A nanobody against a Streptomyces DUF2690 protein

An aspartate sits among the hydrophobic side chains of a β-sheet, placing a negative charge beside proline, methionine, valine and tryptophan. This surface is the binding site on our target, a DUF2690 domain-containing protein from an unclassified Streptomyces, and the binder is a nanobody (VHH). Every structure and binding outcome here comes from computation, and none has been measured.

Target sequence, possibly a single domain of the protein: MPAPGRRPHARPYAPLLASLTLLATLGALSVPSAGAAEAQSCRAETCNGLDPLTTHCDIAARTVKFAPLPGGGRLELRWSNMCQANWARVSGVYPGTPIMVENTVNDWQGATAGSSTYSHTPMVDGTHSSRAGADFGRDGVYWTLWA

Starting nanobody: QVQLQESGGGLVMTGGSLRLSCAVSGRIHGLYLMAWFRQAPGKEREFVSGMRWAFGRTYSADSVKDRFTISRDKTKNTVYLQMNSLKPEDTAVYYCAASRTENFDGVIRPEELDYWGQGTQVTVSS

Computed backbone of the complex, before any changes:
Amino acid sequence: MPAPGRRPHARPYAPLLASLTLLATLGALSVPSAGAAEAQSCRAETCNGLDPLTTHCDIAARTVKFAPLPGGGRLELRWSNMCQANWARVSGVYPGTPIMVENTVNDWQGATAGSSTYSHTPMVDGTHSSRAGADFGRDGVYWTLWA
Amino acid sequence: QVQLQESGGGLVMTGGSLRLSCAVSGRIHGLYLMAWFRQAPGKEREFVSGMRWAFGRTYSADSVKDRFTISRDKTKNTVYLQMNSLKPEDTAVYYCAASRTENFDGVIRPEELDYWGQGTQVTVSS
Repeated sequence: MPAPGRRPHARPYAPLLASLTLLATLGALSVPSAGAAEAQSCRAETCNGLDPLTTHCDIAARTVKFAPLPGGGRLELRWSNMCQANWARVSGVYPGTPIMVENTVNDWQGATAGSSTYSHTPMVDGTHSSRAGADFGRDGVYWTLWA
Repeated sequence: QVQLQESGGGLVMTGGSLRLSCAVSGRIHGLYLMAWFRQAPGKEREFVSGMRWAFGRTYSADSVKDRFTISRDKTKNTVYLQMNSLKPEDTAVYYCAASRTENFDGVIRPEELDYWGQGTQVTVSS
């Protein structure tokens, strides 16, 4: 529930009431209100190396470039406006296929494709141009255009 | 532009091990291939092991593939060559090299590398 109007009022600190002396006020300090630091959210360079799924950067993300791959696979450069970050996603490739994302300031992240429909890299700072790559060994490296 | 600096060479007995390091500095963006070559006296420079830097895919010459391992440390911009079970025929100057070529056909030739280090001597004694 993202709407702030639906936040429950913080339930008062029952354990603190039980031990009424010095810690009652500490319970108020532990309310996990919408502090941006708790949201596991990241932005731009702070996303470098983080997973787009666990950070929720993948929610509402879009593909800004893609490339067809040998064997009918597809390589995508993903973008999160919320996180200002890019990552690579791939489908239709053999498990073990190396993939990567890089930007123009030497950030890069790599992964190897698994057996799931999609495989993806960790993120790079998306405030710089980025592209995705996939390594098919002797068949060469395939790239998206930069975005 | 790009500077490559090898280290870790030296004298070692047959059967011993060494780890070579190649520190990479300068305009690193766009370096896609890293490789180790070696040159023994009176011989042509020959490929030892290589890596597509950002992808991690590795390649090694048949003569060393079960004894030498290439690896990298992204945070230090450093490529390593772990050399095990060393033999006298491994004696050579070892060079780190790099290329901005995004594609290659699986054969790494010295003339295709854009940047070269100064080399580090490895001597394997009987």

Numbering runs sequentially along each chain and follows no antibody scheme. Substitutions are always in the binder. Both chains have an E102 and an N103, so watch which is meant.

In the starting model, CDR1 residues I28 and H29 lie against target N106 and T104, while binder Y32 reaches target E102, R131 and W143. From CDR2, R52 and R57 pair with the aspartate, target D135, and F55 rests on the sheet. Binder W53 and A54 join framework residues R72 and K74 around target W108. From CDR3, E102 meets target R131 and W143, and N103 hydrogen-bonds to the backbone of target V141. This design is our first running best, and each step modifies whichever design then holds that place.

Step 1. The predicted affinity with E102L is a decline from the running best. The binder's glutamate forms a salt bridge with target R131 and lies against target W143, to which it also hydrogen-bonds. Leucine can make neither polar interaction and finds no lasting contact. Nearby, binder Y32 loses target R131 and W143, and binder H29 leaves target T104, although binder L31 gains contact with W143. The position seems to suit a polar side chain, and the glutamate stays.

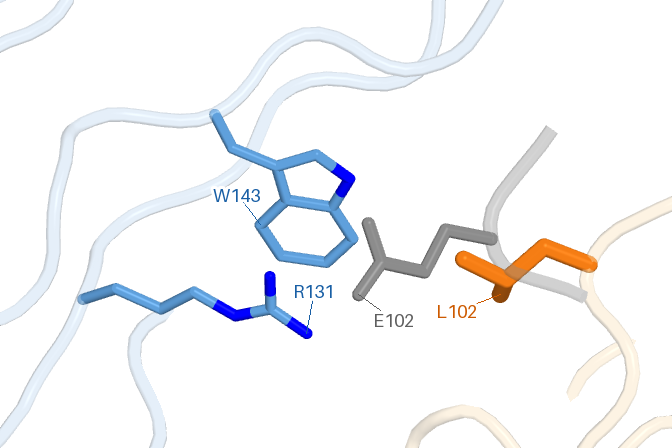
E102L beside target R131 and W143, with the old side chain in gray, the new one in orange and target residues in blue. In every panel, a dashed line is a polar contact in that particular model; only those that persist from model to model count as bonds in the text.

Step 2. Computed against the running best, Y32Q is negative for binding. Tyrosine hydrogen-bonds to target E102 and R131 while resting against target E102 and W143. The glutamine variant cannot be placed reliably on the target, so its contacts are unknown. Glutamine can form hydrogen bonds too, but it probably lacks the reach and flat surface of the phenol ring. Y32 is retained.

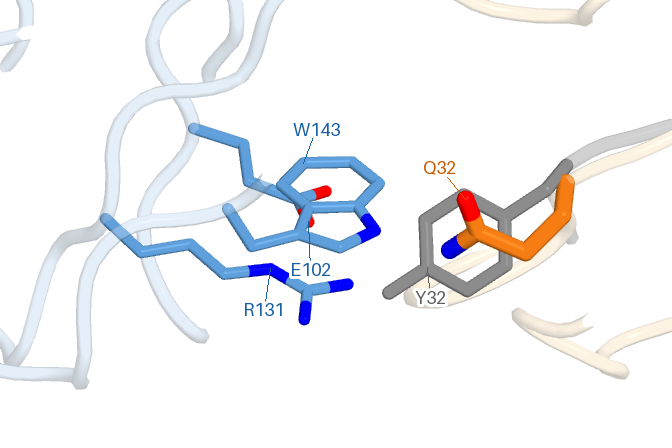
Y32Q shown with target E102, R131 and W143.

Step 3. Under F55L + E102I, the interface is expected to become much weaker. Binder F55 covers a broad patch made of target P98, I99, M100, G133, A134, D135, V141 and W143, and binder E102 supplies polar links to target R131 and W143. The variant has no dependable modelled position. Losing either the ring or the carboxylate could hurt, and this step cannot divide the cost between them. Neither substitution is kept.

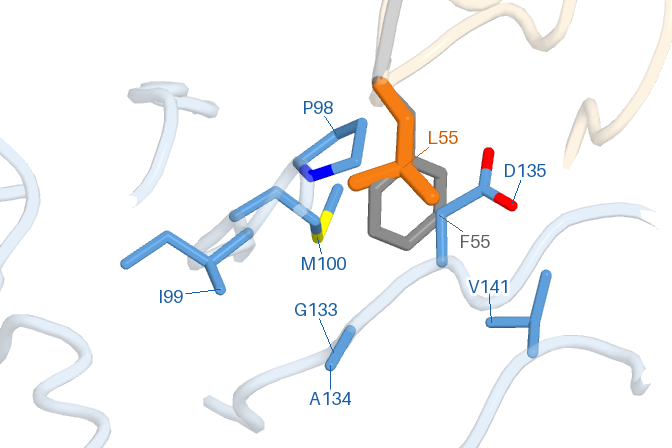
F55L, with the variant laid onto the earlier design's pose, among target P98, I99, M100, G133, A134, D135 and V141.

Step 4. With D105T, the predicted interaction is severely undermined. Binder D105, in CDR3, only grazes target R138, and the threonine variant yields no trustworthy complex. The contacts do not explain so large a loss. The aspartate might support the shape of its loop or offer a favorable charge near the arginine, but both ideas are conjecture. D105 stays.

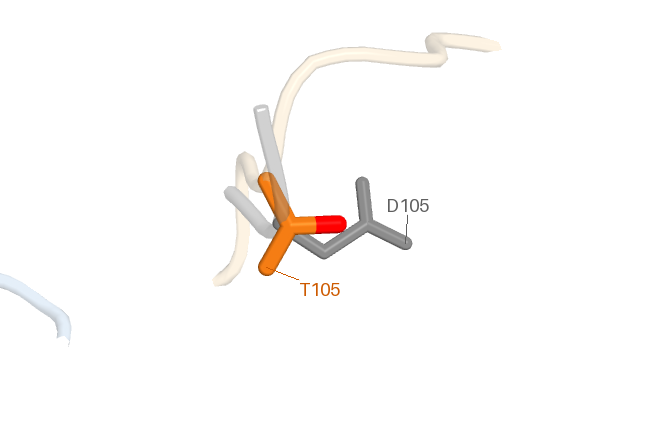
D105T, with no target residue near enough to be drawn.

Step 5. For R57W, predicted affinity falls far below that of the running best. Binder R57 forms a salt bridge with target D135, hydrogen-bonds to its backbone and lies along target P98 and G137. With tryptophan, the placement of the nanobody becomes uncertain. An indole offers ample surface but no positive charge, so it is presumably a poor partner for the aspartate. The arginine remains.

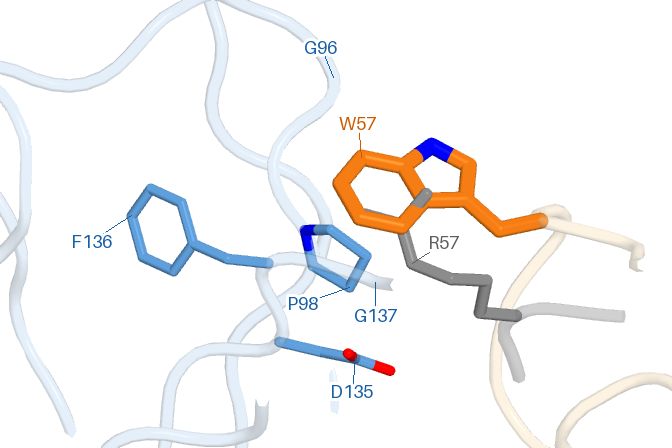
R57W near target G96, P98, D135, F136 and G137.

Step 6. The computed outcome of A54P, relative to the running best, is positive for binding. Alanine touches only target W108, whereas proline keeps that contact and also reaches target M100. Its extra carbons plausibly cover more of this hydrophobic surface, and its ring may also restrain the CDR2 backbone. A54P is carried forward in the new running best.

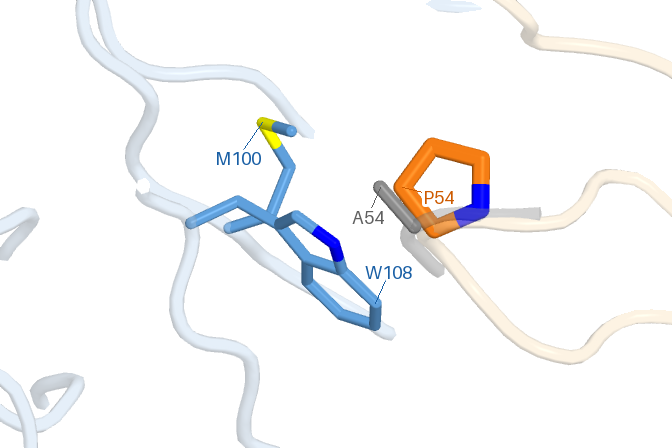
A54P beside target M100 and W108.

Step 7. Under Y32V + R52S, the modelled interface becomes weaker. Valine loses the tyrosine's hydrogen bonds and only brushes target R131 and W143. Serine holds no consistent contact, where R52 has a salt bridge to target D135, a hydrogen bond to the backbone of target G137 and contact with target V141. The neighbors adjust as well. Binder W53 and P54 leave target W108, P54 meets target W143, and binder H29 trades its packing against target N106 for contact with target W146 and a hydrogen bond to the T104 backbone. Either shortened side chain could be responsible, and both substitutions are dropped.

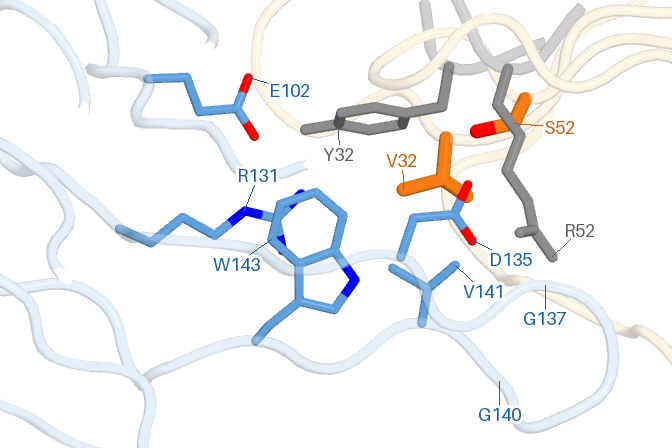
Y32V + R52S with target E102, R131, D135, G137, G140, V141 and W143.

Step 8. R52L is predicted to undermine the interaction greatly. Leucine can mimic part of arginine's hydrocarbon stem, but it cannot pair with target D135 or donate a side-chain hydrogen bond to the backbone of target G137. No reliable arrangement emerges for the variant. Since position 52 changes alone here, we can more safely infer that its long, charged side chain matters. R52 is kept.

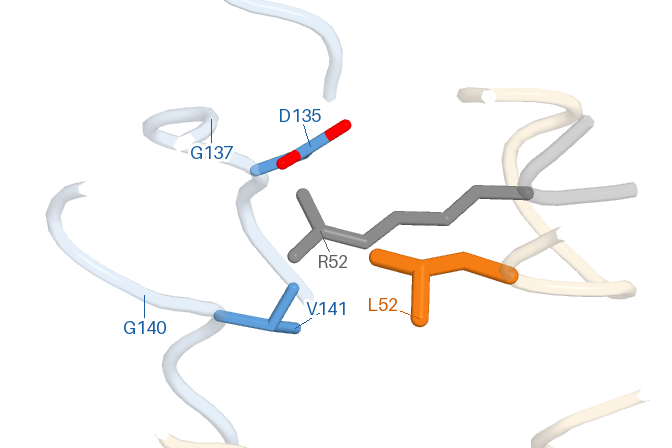
R52L beside target D135, G137, G140 and V141.

Step 9. With E102S, predicted affinity shows no real departure from the running best. In that design, binder E102 has a salt bridge to target R131 and leans on target W143. Serine gives up the salt bridge but hydrogen-bonds to W143 and touches target V141, while binder H29 loses contact with target T104. Set beside the leucine of step 1, this suggests that a polar contact is useful here and the charge is dispensable. With nothing gained, the running best keeps its glutamate.

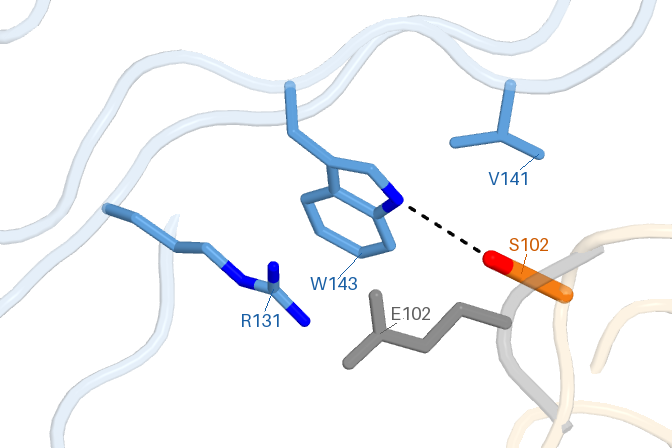
E102S with target R131, V141 and W143.

Step 10. Computed against the running best, R57K is strongly negative for binding. Lysine preserves the charge, yet it only skims target P98, D135 and G137, without the arginine's salt bridge or backbone hydrogen bond. A contact gained between binder R72 and target W108 does not compensate. Charge alone therefore seems insufficient, and the site probably needs the reach and hydrogen-bonding geometry of the flat guanidinium group. R57 stays.

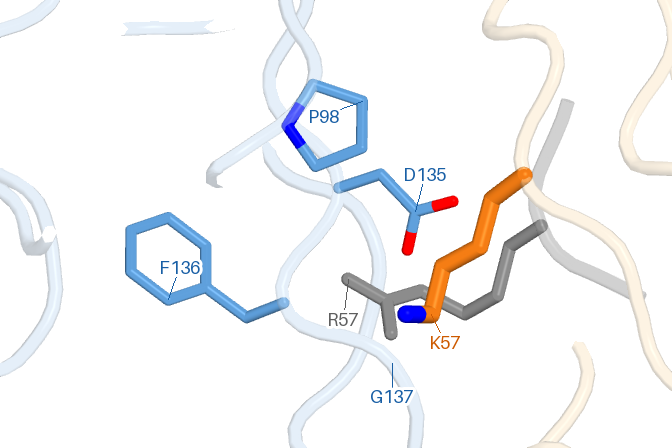
R57K near target P98, D135, F136 and G137.

Step 11. Under R52D + R57F, the interface is predicted to become far weaker. Both arginines that pair with target D135 are removed, and the variant cannot be positioned with confidence. In the earlier arrangement, the new aspartate would face a like charge and the phenylalanine would offer nothing to balance it. The separate effects are unresolved, though the result agrees with the single substitutions at both positions. The pair is discarded.

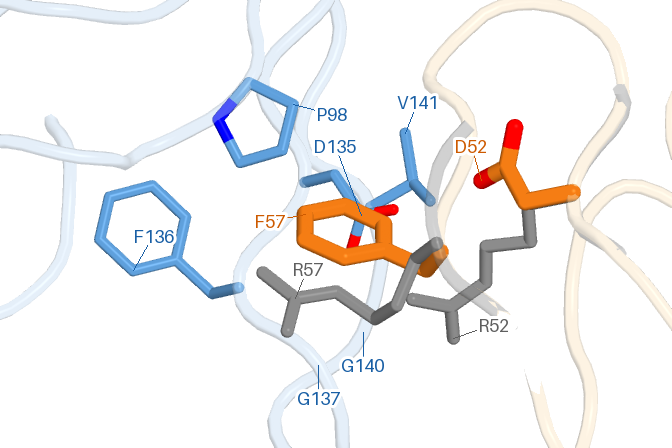
R52D + R57F, with the variant laid onto the earlier design's pose, near target P98, D135, F136, G137, G140 and V141.

Step 12. With I28T + H29F, the modelled interaction is reinforced. In the running best, I28 makes only glancing contact with target N106, whereas threonine hydrogen-bonds to it. Phenylalanine lies against target T104 and N106 as histidine does, but the hydrogen bonds from position 29 to target N106 and the backbone of target N103 disappear. A hydroxyl suits an asparagine partner, and a larger nonpolar ring may fit more snugly, but neither substitution can be credited alone. Both enter the running best.

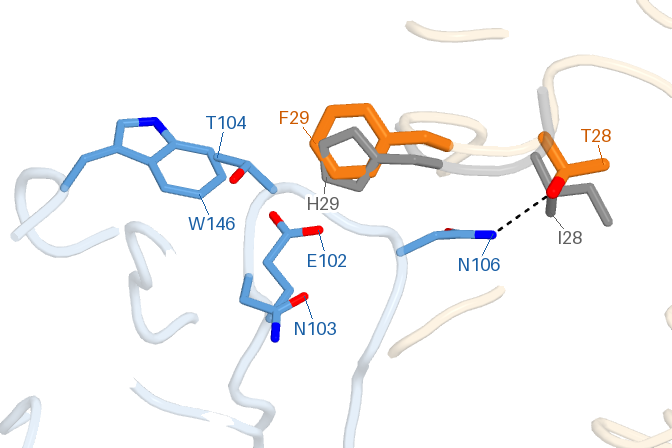
I28T + H29F with target E102, N103, T104, N106 and W146.

Step 13. For Y32Q + P54M, predicted affinity declines from the running best. Methionine keeps proline's contacts with target M100 and W108. Glutamine makes no persistent contact, so the tyrosine's links to target E102, R131 and W143 are lost. Y32Q is the likelier cause, because it is also unfavorable alone in step 2, while the effect of methionine itself remains unknown. Neither is carried forward.

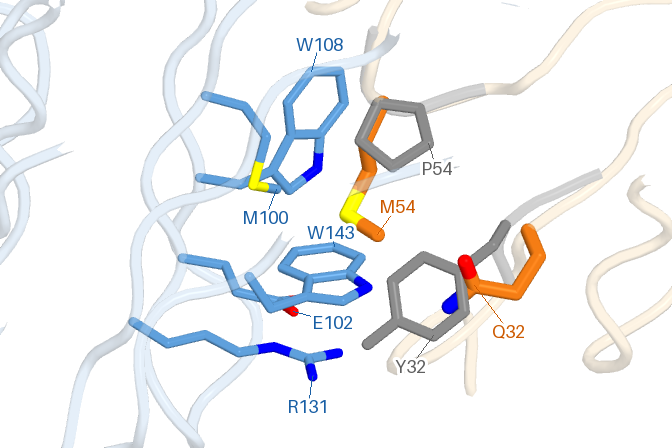
Y32Q + P54M among target M100, E102, W108, R131 and W143.

Step 14. The computed result for F29Y, against the running best, is negative for binding. Phenylalanine touches target T104 and N106, and tyrosine retains only T104. The side chains differ by a hydroxyl, which may be awkward to accommodate or costly to remove from water without a hydrogen-bonding partner. F29 remains.

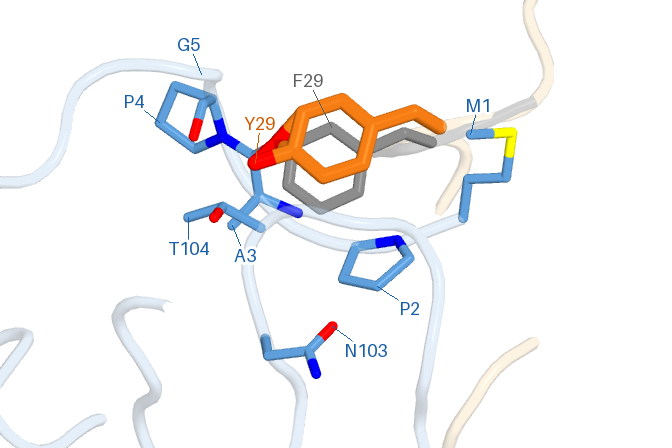
F29Y with target N103 and T104 and the target's N-terminal residues M1 to G5.

Step 15. Under F55L alone, the interface is expected to become much weaker. Phenylalanine spans the sheet from target P98, I99 and M100 across G133, A134 and D135 to V141 and W143, and the leucine variant has no credible docked arrangement. A glycine in a strand, such as target G133, leaves room for a flat ring to lie close to the backbone, and a smaller, branched leucine probably cannot fill that space. F55L could thus account for much of the loss in step 3. F55 is retained.

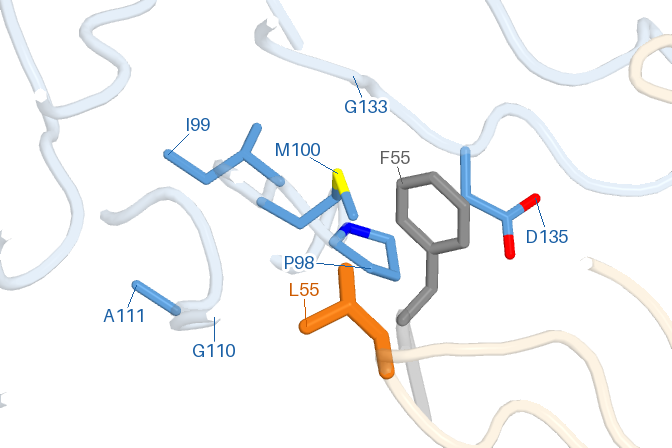
F55L with target P98, I99, M100, G110, A111, G133 and D135.

Step 16. P54K is predicted to reinforce the interaction. Lysine preserves proline's contacts with target M100 and W108, then adds a salt bridge to target E102 and a hydrogen bond to target N106. Its hydrocarbon stem appears to cover the hydrophobic patch while its amine reaches the polar residues beyond. The gain comes even though binder R52 loses its packing against target G137 and binder E102 loses its salt bridge to target R131. P54K is carried forward.

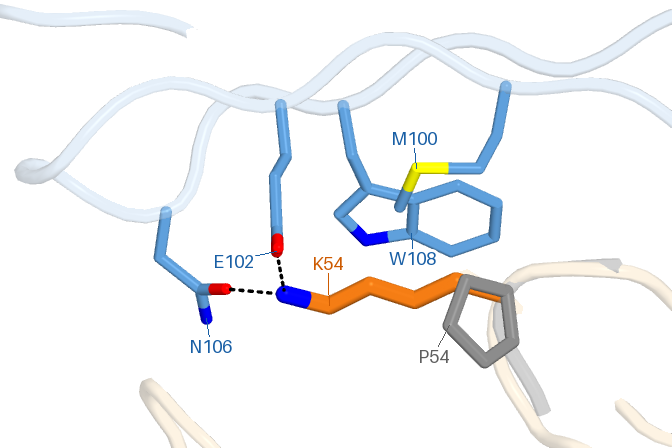
P54K beside target M100, E102, N106 and W108.

The best design overall is that of step 16. It differs from the start by I28T + H29F + A54K, its interface is modelled with confidence, and its predicted binding is far better than that of the starting nanobody.

Final nanobody: QVQLQESGGGLVMTGGSLRLSCAVSGRTFGLYLMAWFRQAPGKEREFVSGMRWKFGRTYSADSVKDRFTISRDKTKNTVYLQMNSLKPEDTAVYYCAASRTENFDGVIRPEELDYWGQGTQVTVSS

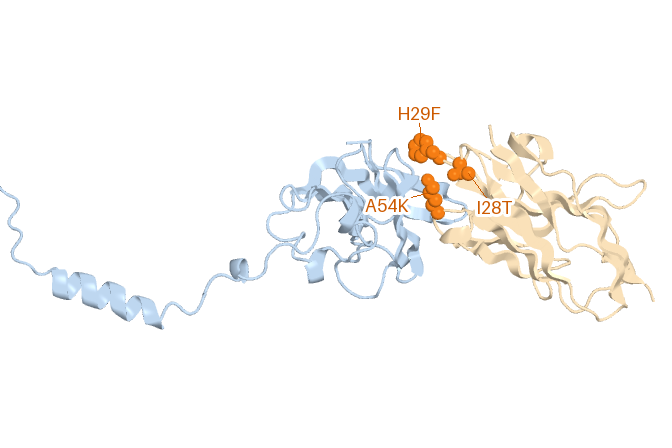
The whole final complex, with the target in pale blue, the binder in pale orange and the side chains that differ from the start as orange spheres.

For this target, the predictions favor an interface built around CDR2, with phenylalanine at binder position 55 lying across the sheet and arginines at 52 and 57 engaging target D135. They also favor tyrosine at 32, linking target E102, R131 and W143. At position 54, the preferred side chain covers target M100 and W108 and carries a positive tip toward target E102, as lysine does. Threonine at 28 and phenylalanine at 29 are favored as a pair near target T104 and N106. Binder position 102 accepts either glutamate or serine, and aspartate at 105 is worth keeping although its contacts do not show why.

The predictions disfavor replacing either of those arginines, even with lysine at 57, and they disfavor removing the ring at 32 or 55, adding a hydroxyl to the ring at 29, or placing leucine at 102. The modelled gains come from leaving the aromatic and charged core intact while refining the contacts beside it, around target M100, E102 and N106.